A nanobody against an NADPH-dependent FMN reductase, step by step

The target is an NADPH-dependent FMN reductase from Actinomycetes, and the sequence shown may be one domain of it.

Target sequence, numbered from its first residue: MTARRIAVVTAGLSTPSSTRMLGDRLAHAALTELRTRGIDATSDVFELRDFAHDLTDNLLTGFAPPALEQMINSVVSADGLIVV

Starting nanobody, numbered sequentially in the same way: QVQLQESGGGLVQAGSSLRLACAATGSIFLILASGWYRQAPGKQRGMVAIIVVDGSTKYADSVKGRFTISRDNAKNTVYLQMNSLKPEDTATYYCHALALTVDGDGRSIDHYWGQGTQVTVSS

Predicted complex (target, then binder):
């Protein structure tokens, strides 16, 4: 039995961004609530500004660099999604 | 599903301006990147301009200083302002987006293309 996975996607303009801090707090709250209900869970936080170069490359070439491909797969397959 | 619809193409004389728009509709949750591409008869489709979710842009060398990509996130619309048009800019212009969609239990991140709008620049 694998733990449930929550993907968090943030698109802040600052570093560190307020949306990243909100995303982290929302993820922590979600994991805490799941644990209270007896559900093992983890989260992964993806800040979209960190992928700007990879996103450009994906549009130009049609191929996702490995880090972007991993983010895409994680978002698509996650048990829950938080977008800020 | 996502639908991309281009508008603003036409026949103009060299030196004129045109503004293309690409409206995105459907189950869009977030547009990660958008772009304009063009294809002239007998040539491969080539990048013209890209705008990414963080606001960064990239342009083909042949259009730098003449074309400007921008977006209106409230309308899910991407624009291409084309100034100082040349006959060499004659092509079908396609809108392209990488988008996260959420529809019920379904979730995807995929590429979407519009049907194209013709731009013809006469001398």

No binding was measured for anything described here: the structures and the outcomes alike are computed predictions.

The first step is Arg107→Ala, in CDR3, tried on the starting design, which is the first incumbent. The Arg107→Ala variant, set against the incumbent, is predicted to be a far weaker binder of the target. In the incumbent, the side chain of binder Arg107 hydrogen-bonds to the backbone of target Val75, Val76 and Ala78, and also lies against Val75 and Leu81. Alanine is not confidently placed at all. The likely reason is that its small, nonpolar side chain cannot form those hydrogen bonds. Arg107 stays.

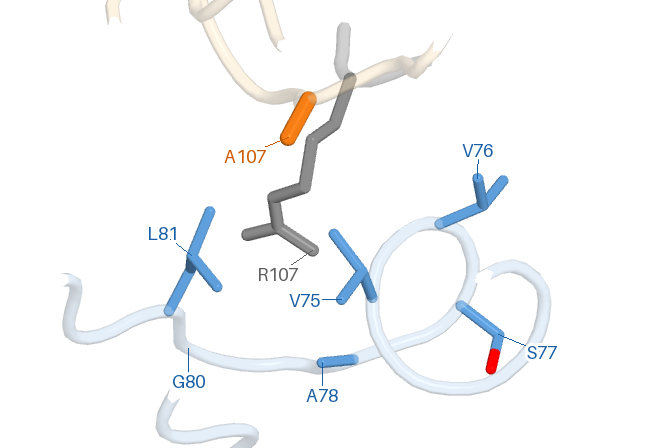
Close-up of Arg107→Ala, with the old side chain in gray, the new one in orange and target residues, including Val75, Ala78 and Leu81, in blue. Here and below, any dashes link polar atoms that lie close in one sampled model; the discussion ignores those that don't recur across predictions.

The next step is Ile109→Leu, also in CDR3. Applied to this binder, Ile109→Leu is predicted to be detrimental to binding the target. Ile109 sits against Ile72 and Val75 on a target helix, and leucine keeps only Ile72. Elsewhere, binder Tyr37 loses its hydrogen bond to the backbone of Leu59, and His111 loses its hydrogen bond to Asn58. Leu30 gains a contact with Val83, which evidently does not compensate. The two side chains are equally greasy, so the difference probably lies in shape. The incumbent is unchanged.

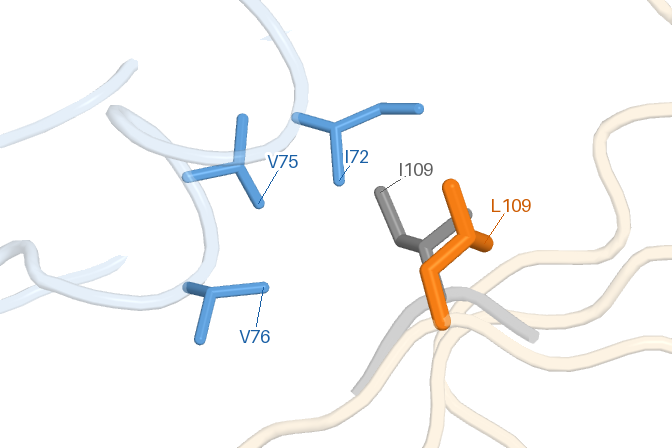
Close-up of Ile109→Leu, with target residues Ile72, Val75 and Val76.

The third step joins Leu32→Arg in CDR1 to Leu98→Asp in CDR3. The Leu32→Arg + Leu98→Asp variant binds the target much worse, probably. In the incumbent, Leu32 rests on target Leu48 and Leu98 on target Leu59. Neither new side chain has a confident position. A plausible reading is that charged groups are poor substitutes for leucines that touch leucines, though the pair does not show which replacement does more harm. Both leucines stay.

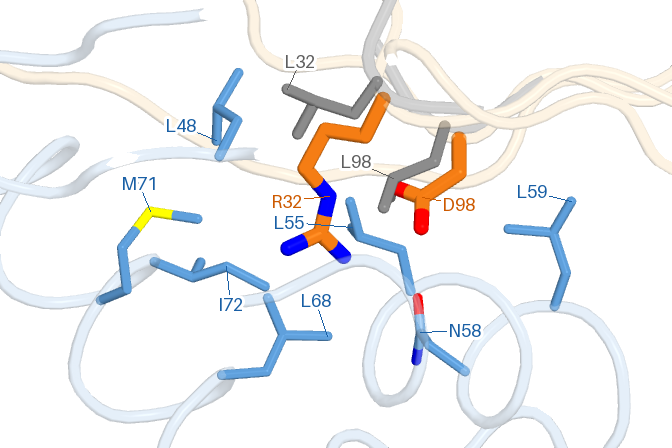
Close-up of Leu32→Arg + Leu98→Asp, the variant laid onto the earlier design's pose, with target residues including Leu48 and Leu59.

Position 32 comes up again, this time as Leu32→Phe alone. Leu32→Phe, when placed in the incumbent, is predicted to shift binding to the target favorably. Where leucine reaches only Leu48, phenylalanine touches Leu48, Leu55 and Met71. Ile109 also picks up Val76, while Leu98 loses its contact with Leu59. The larger aromatic side chain probably helps by covering more of this nonpolar surface. Phe32 is carried forward in the new incumbent.

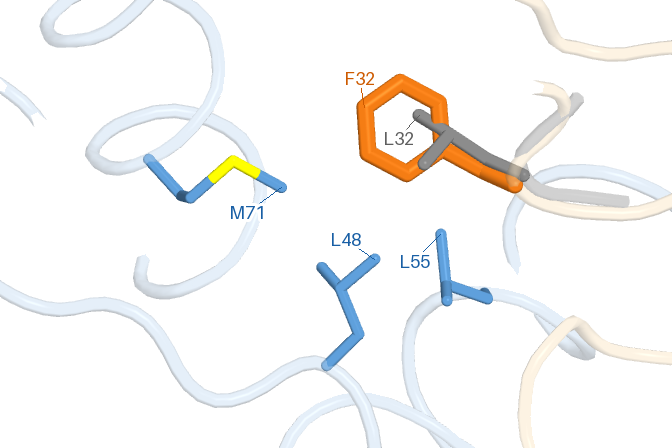
Close-up of Leu32→Phe, with target residues Leu48, Leu55 and Met71.

The following step pairs Phe29→Leu in CDR1 with His111→Tyr in CDR3. In the Phe29→Leu + His111→Tyr variant, recognition of the target is predicted to be improved over the incumbent. Phe29 leans on Val83, a strand residue, whereas Leu29 only grazes Leu81. His111 hydrogen-bonds to Asn58 and lies against Asn58 and Leu59. Tyr111 keeps the bond to Asn58, adds one from its side chain to that residue's backbone, and still rests on Leu59. The extra hydrogen bond may account for the gain, but the replacements were not tested apart. Both are carried forward.

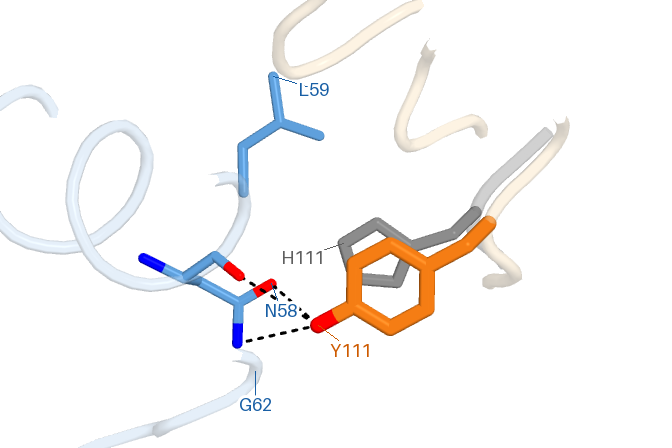
Close-up of His111→Tyr, with target residues Asn58, Leu59 and Gly62.

Next come Leu30→Gly in CDR1 and Ser56→Ile in CDR2. The Leu30→Gly + Ser56→Ile mutant should, by prediction, bind the target far less avidly than the incumbent. Leu30 makes only marginal contact with Val9 and Leu48, and Gly30 makes no lasting contact. Ser56 is just within reach of Ala52, while Ile56 settles firmly against it. Arg107 even gains a hydrogen bond to the backbone of Val76. These contacts do not explain so large a loss, and the pair leaves its source open. Leu30 and Ser56 stay.

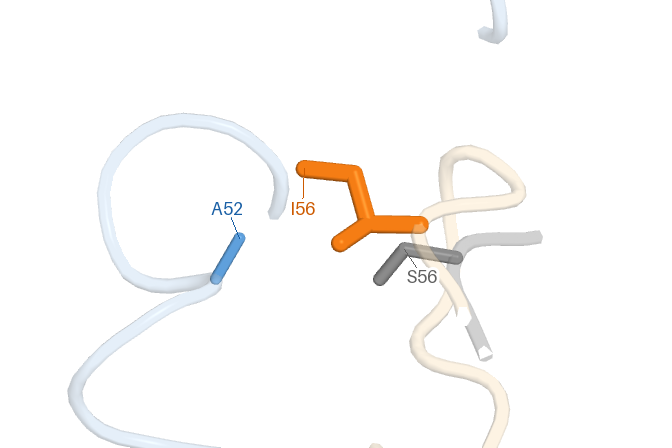
Close-up of Ser56→Ile, with target residue Ala52.

Ala33→Val, in CDR1, is then tried alone. The Ala33→Val variant, set against the incumbent, is predicted to be a far weaker binder of the target. Yet Ala33 touches only Leu59, while Val33 touches Leu55 and Leu59. Arg107 gains a hydrogen bond to the backbone of Val76, and Tyr111 gains a contact with Gly62. The one listed loss is between binder Lys58 and target Thr56. The contacts therefore do not account for the result. The incumbent keeps Ala33.

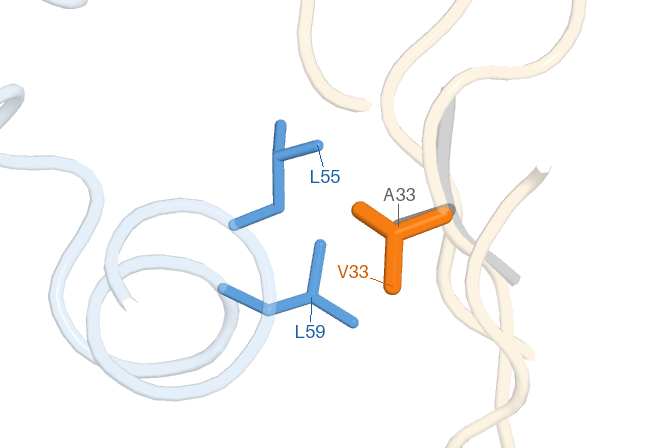
Close-up of Ala33→Val, with target residues Leu55 and Leu59.

A triple follows: Phe32→Leu in CDR1, Val52→Thr in CDR2 and His96→Trp in CDR3. Applied to this binder, Phe32→Leu + Val52→Thr + His96→Trp is predicted to be strongly detrimental to binding the target. Phe32 covers Leu48, Leu55 and Met71; Val52 lies against Ala52, Leu55 and Thr56; His96 rests on Leu59. None of the three new side chains is placed with confidence. Going back to leucine at 32 gives up aromatic bulk, and threonine is more polar than valine, so either could contribute, but the blame cannot be divided. All three residues stay.

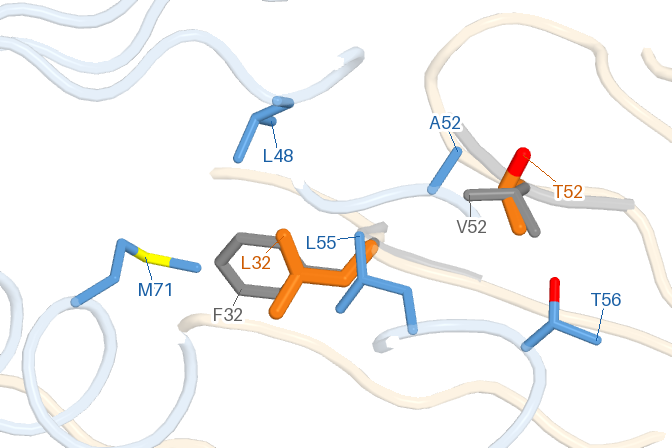
Close-up of Phe32→Leu + Val52→Thr, the variant laid onto the earlier design's pose, with target residues including Leu48, Ala52 and Leu55.

Asp105→Arg, in CDR3, is the next replacement. The Asp105→Arg variant binds the target about equally, probably. Neither the aspartate nor the arginine has a steady contact with the target, so even a reversal of charge has little there to act on. With no gain predicted, the incumbent keeps Asp105.

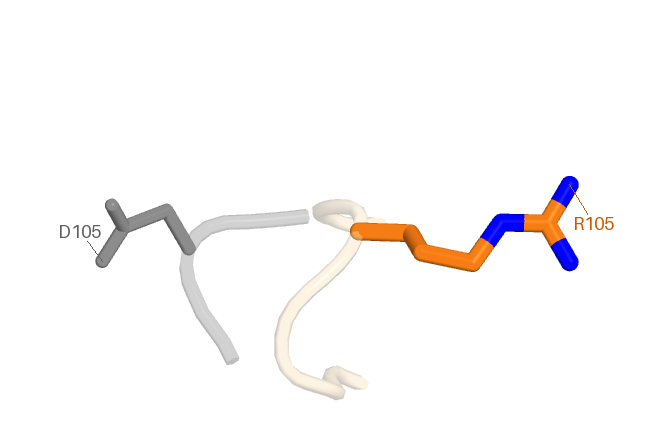
Close-up of Asp105→Arg, the old binder laid onto the new pose, with no target residue near enough to be drawn.

Another triple takes Leu29→Val in CDR1, Val52→Asp in CDR2 and His96→Met in CDR3. Leu29→Val + Val52→Asp + His96→Met, when placed in the incumbent, is predicted to shift binding to the target strongly and unfavorably. Leu29 hardly meets Leu81, whereas Val52 sits on Ala52, Leu55 and Thr56, and His96 on Leu59. No confident placement survives for any of the new side chains. Putting a negative charge at 52, against mostly nonpolar neighbors, is a likely contributor, though not an isolated one. The incumbent is unchanged.

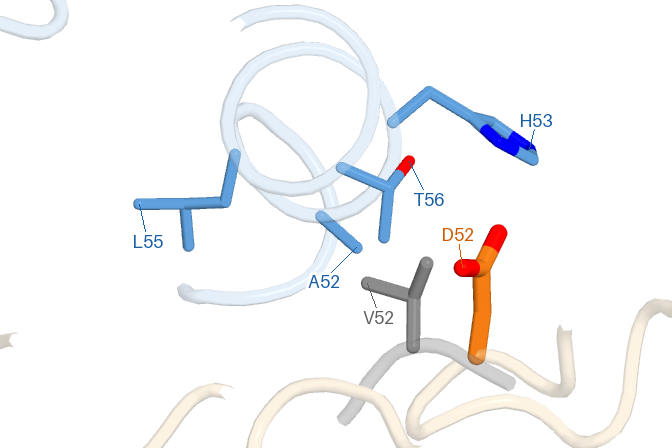
Close-up of Val52→Asp, with target residues including Ala52, Leu55 and Thr56.

The step after that combines Ser56→Gly in CDR2 with Leu98→Ile and Arg107→Lys in CDR3. In the Ser56→Gly + Leu98→Ile + Arg107→Lys variant, recognition of the target is predicted to be much poorer than in the incumbent. Ser56 and Leu98 have only loose contacts, the first with Ala52 and the second with Leu55, Asn58 and Leu59. Arg107 now hydrogen-bonds to the backbone of Val75 and Ala78 and lies against Leu81. Lysine keeps the positive charge but has fewer groups for hydrogen bonding, which may matter here. None of the new side chains is confidently placed, and the three effects cannot be separated. Arginine stays at 107, with Ser56 and Leu98.

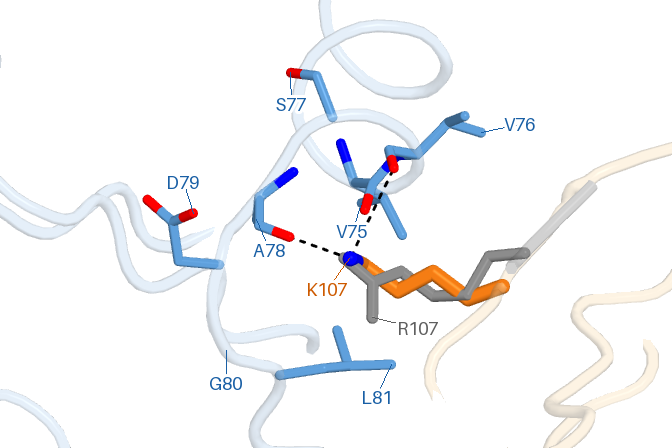
Close-up of Arg107→Lys, with target residues including Val75, Ala78 and Leu81.

Ala33→Val and Asp105→Arg now return together, joined by Asp54→Val in CDR2. The Ala33→Val + Asp54→Val + Asp105→Arg mutant should, by prediction, bind the target more avidly than the incumbent. Val33 again reaches Leu55 as well as Leu59, and Arg105 still touches nothing steadily. Asp54 lies against Arg49, while Val54 meets both Leu48 and Arg49. Leu30 and Val53 each gain Ala11, and Val52 loses Thr56. Valine's nonpolar side chain probably suits Leu48 better than aspartate does, but Asp54→Val was never tried alone, so the credit belongs to the combination. All three replacements are carried forward.

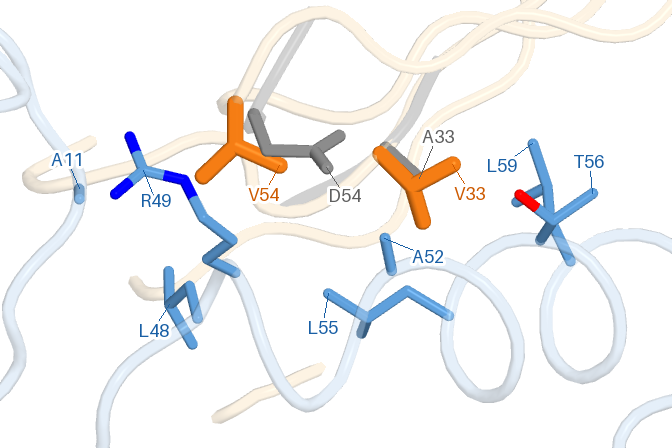
Close-up of Ala33→Val + Asp54→Val, with target residues including Ala11, Leu48, Arg49, Leu55 and Leu59.

On this incumbent, the next pair is Ile50→Phe in CDR2 and Tyr111→Gln in CDR3. The Ile50→Phe + Tyr111→Gln variant, set against the incumbent, is predicted to be a far weaker binder of the target. Ile50 touches Thr56, Leu59 and Leu60, and phenylalanine gives up Leu59. Gln111 keeps the hydrogen bond to the backbone of Asn58 but loses the one to its side chain. Tyr37 loses its hydrogen bond to the backbone of Leu59, Leu30 loses Ala11, and Lys58 loses Leu60. Glutamine also lacks tyrosine's aromatic ring, a possible part of the cost. Ile50 and Tyr111 stay.

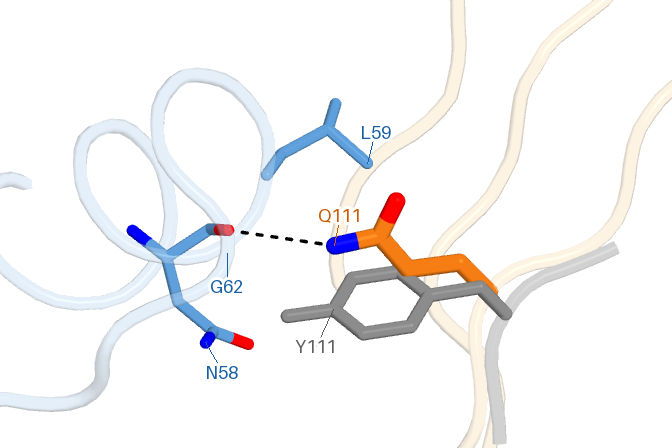
Close-up of Tyr111→Gln, with target residues Asn58, Leu59 and Gly62.

Val54→Tyr in CDR2 is then combined with Arg107→Leu in CDR3. Applied to this binder, Val54→Tyr + Arg107→Leu is predicted to be strongly detrimental to binding the target. Val54 loses its place against Leu48 and Arg49, and Arg107 its hydrogen bonds to the backbone of Val75 and Ala78; neither new side chain is confidently positioned. Leucine cannot make side-chain hydrogen bonds, a likely part of the loss, while tyrosine's share is unknown. The incumbent is unchanged.

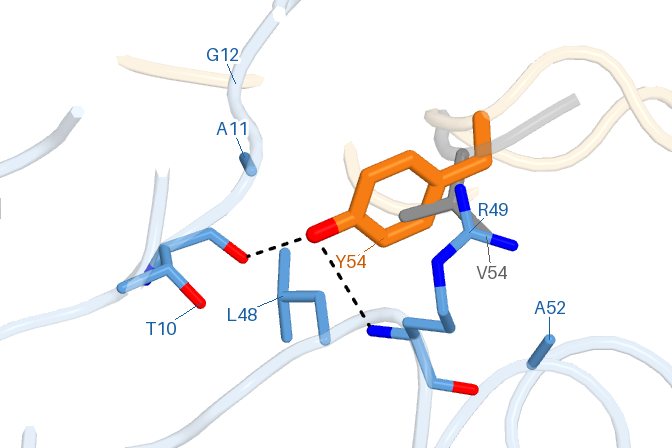
Close-up of Val54→Tyr, with target residues including Ala11, Leu48, Arg49 and Ala52.

Val53→Ser, in CDR2, is tried by itself. The Val53→Ser variant binds the target worse, probably. Val53 lies against Ala11 and Leu48, while Ser53 makes only fleeting contact with Leu13 and Arg49. Neighboring Val54 loses both Leu48 and Arg49, and Leu30 trades Ala11 for Val9. Serine is smaller and more polar than valine, which probably suits this nonpolar patch less well. Val53 stays.

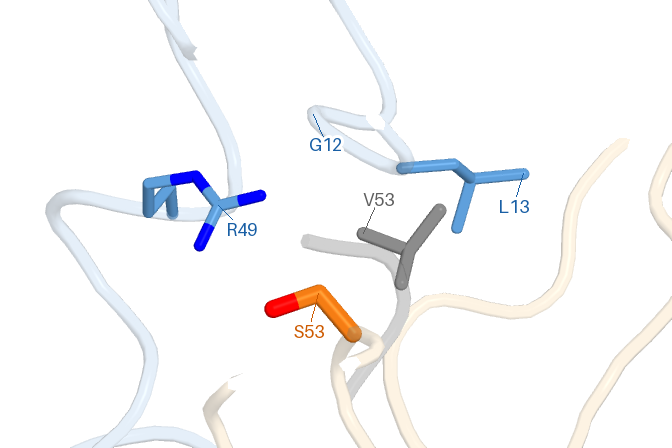
Close-up of Val53→Ser, the old binder laid onto the new pose, with target residues Gly12, Leu13 and Arg49.

The next triple is Val54→Asp and Lys58→Val in CDR2 with Arg107→Met in CDR3. Val54→Asp + Lys58→Val + Arg107→Met, when placed in the incumbent, is predicted to shift binding to the target strongly and unfavorably. It restores the original aspartate at 54, removes a lysine that touches Thr56 and Leu60, and takes away the arginine's hydrogen bonds. None of the replacements is confidently placed. Methionine's uncharged side chain is a poor stand-in for arginine, a probable factor among three. All three residues stay.

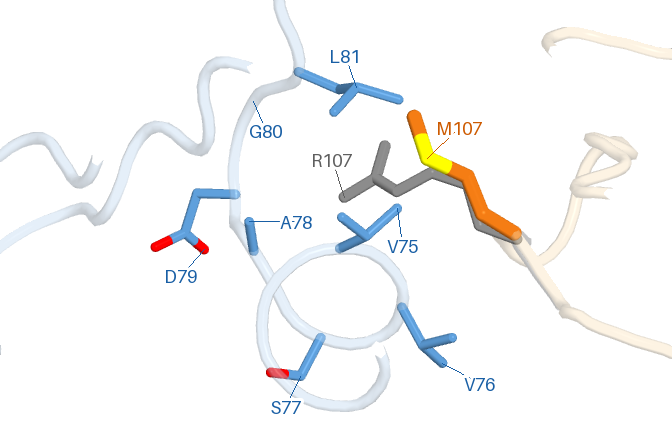
Close-up of Arg107→Met, the variant laid onto the earlier design's pose, with target residues including Val75, Ala78 and Leu81.

The last step brings together Leu30→Phe in CDR1 with Val52→Tyr and Val53→Met in CDR2. In the Leu30→Phe + Val52→Tyr + Val53→Met variant, recognition of the target is predicted to be much poorer than in the incumbent. Leu30 touches Ala11, Val52 touches Ala52 and Leu55, and Val53 touches Ala11 and Leu48. All three new side chains are larger and lack a confident position, so crowding is possible, but no single one can be blamed. The incumbent stands.

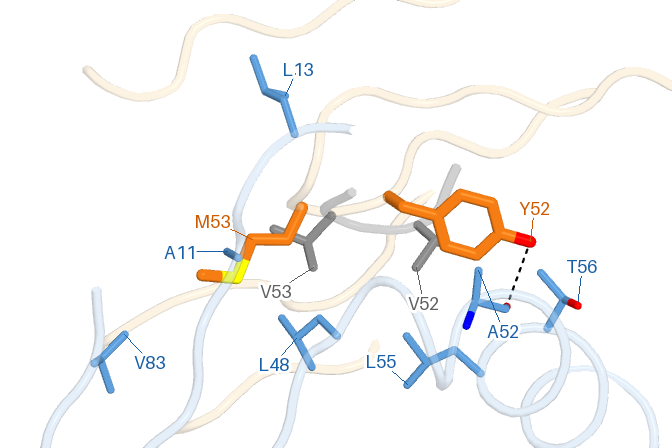
Close-up of Val52→Tyr + Val53→Met, with target residues including Ala11, Leu48, Ala52 and Leu55.

The overall best is therefore the design that took on Val33, Val54 and Arg105 together, on top of Leu29, Phe32 and Tyr111. It is predicted to bind far better than the starting nanobody.

Final nanobody sequence: QVQLQESGGGLVQAGSSLRLACAATGSILLIFVSGWYRQAPGKQRGMVAIIVVVGSTKYADSVKGRFTISRDNAKNTVYLQMNSLKPEDTATYYCHALALTVDGRGRSIDYYWGQGTQVTVSS

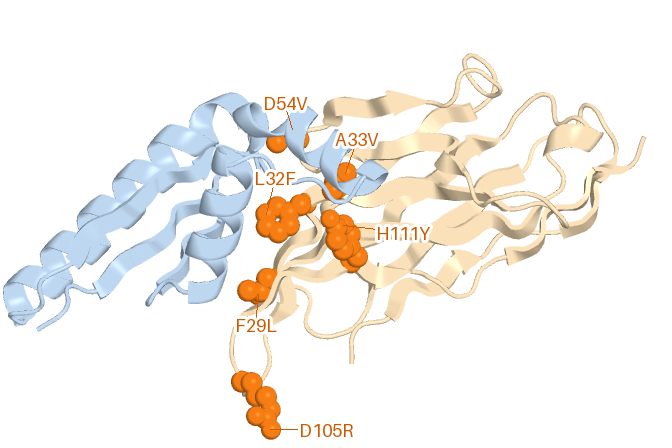
The whole final complex, with the target in pale blue, the binder in pale orange and the side chains that differ from the start as orange spheres.

What this target wants from a binder, as far as the predictions go, is a nonpolar CDR1 and CDR2 surface flanked by well-placed polar contacts from CDR3. Position 32 favors phenylalanine over leucine against Leu48, Leu55 and Met71. Position 53 favors valine over serine beside Ala11 and Leu48. Valine is also the best residue seen at 52 and 54, though every alternative there was tested in company.

In CDR3, position 107 calls for arginine, to hydrogen-bond with the backbone around Val75 and Ala78. Alanine alone is costly, and lysine, leucine and methionine all appear in failing combinations. Position 109 favors isoleucine over leucine. Tyrosine at 111 looks well suited to Asn58 and Leu59, with the doubt that it arrived alongside Leu29.

The predictions advise against charge at 32, 52 or 98, and against trading away Arg107, though only the alanine result there is isolated. Position 33 needs care: valine looks harmful alone yet belongs to the best combination. Position 105 seems indifferent to charge on its own. At 30, 50, 56, 58 and 96, the changes tried came only in failing groups, so keeping the existing residues is the cautious choice rather than a proven need.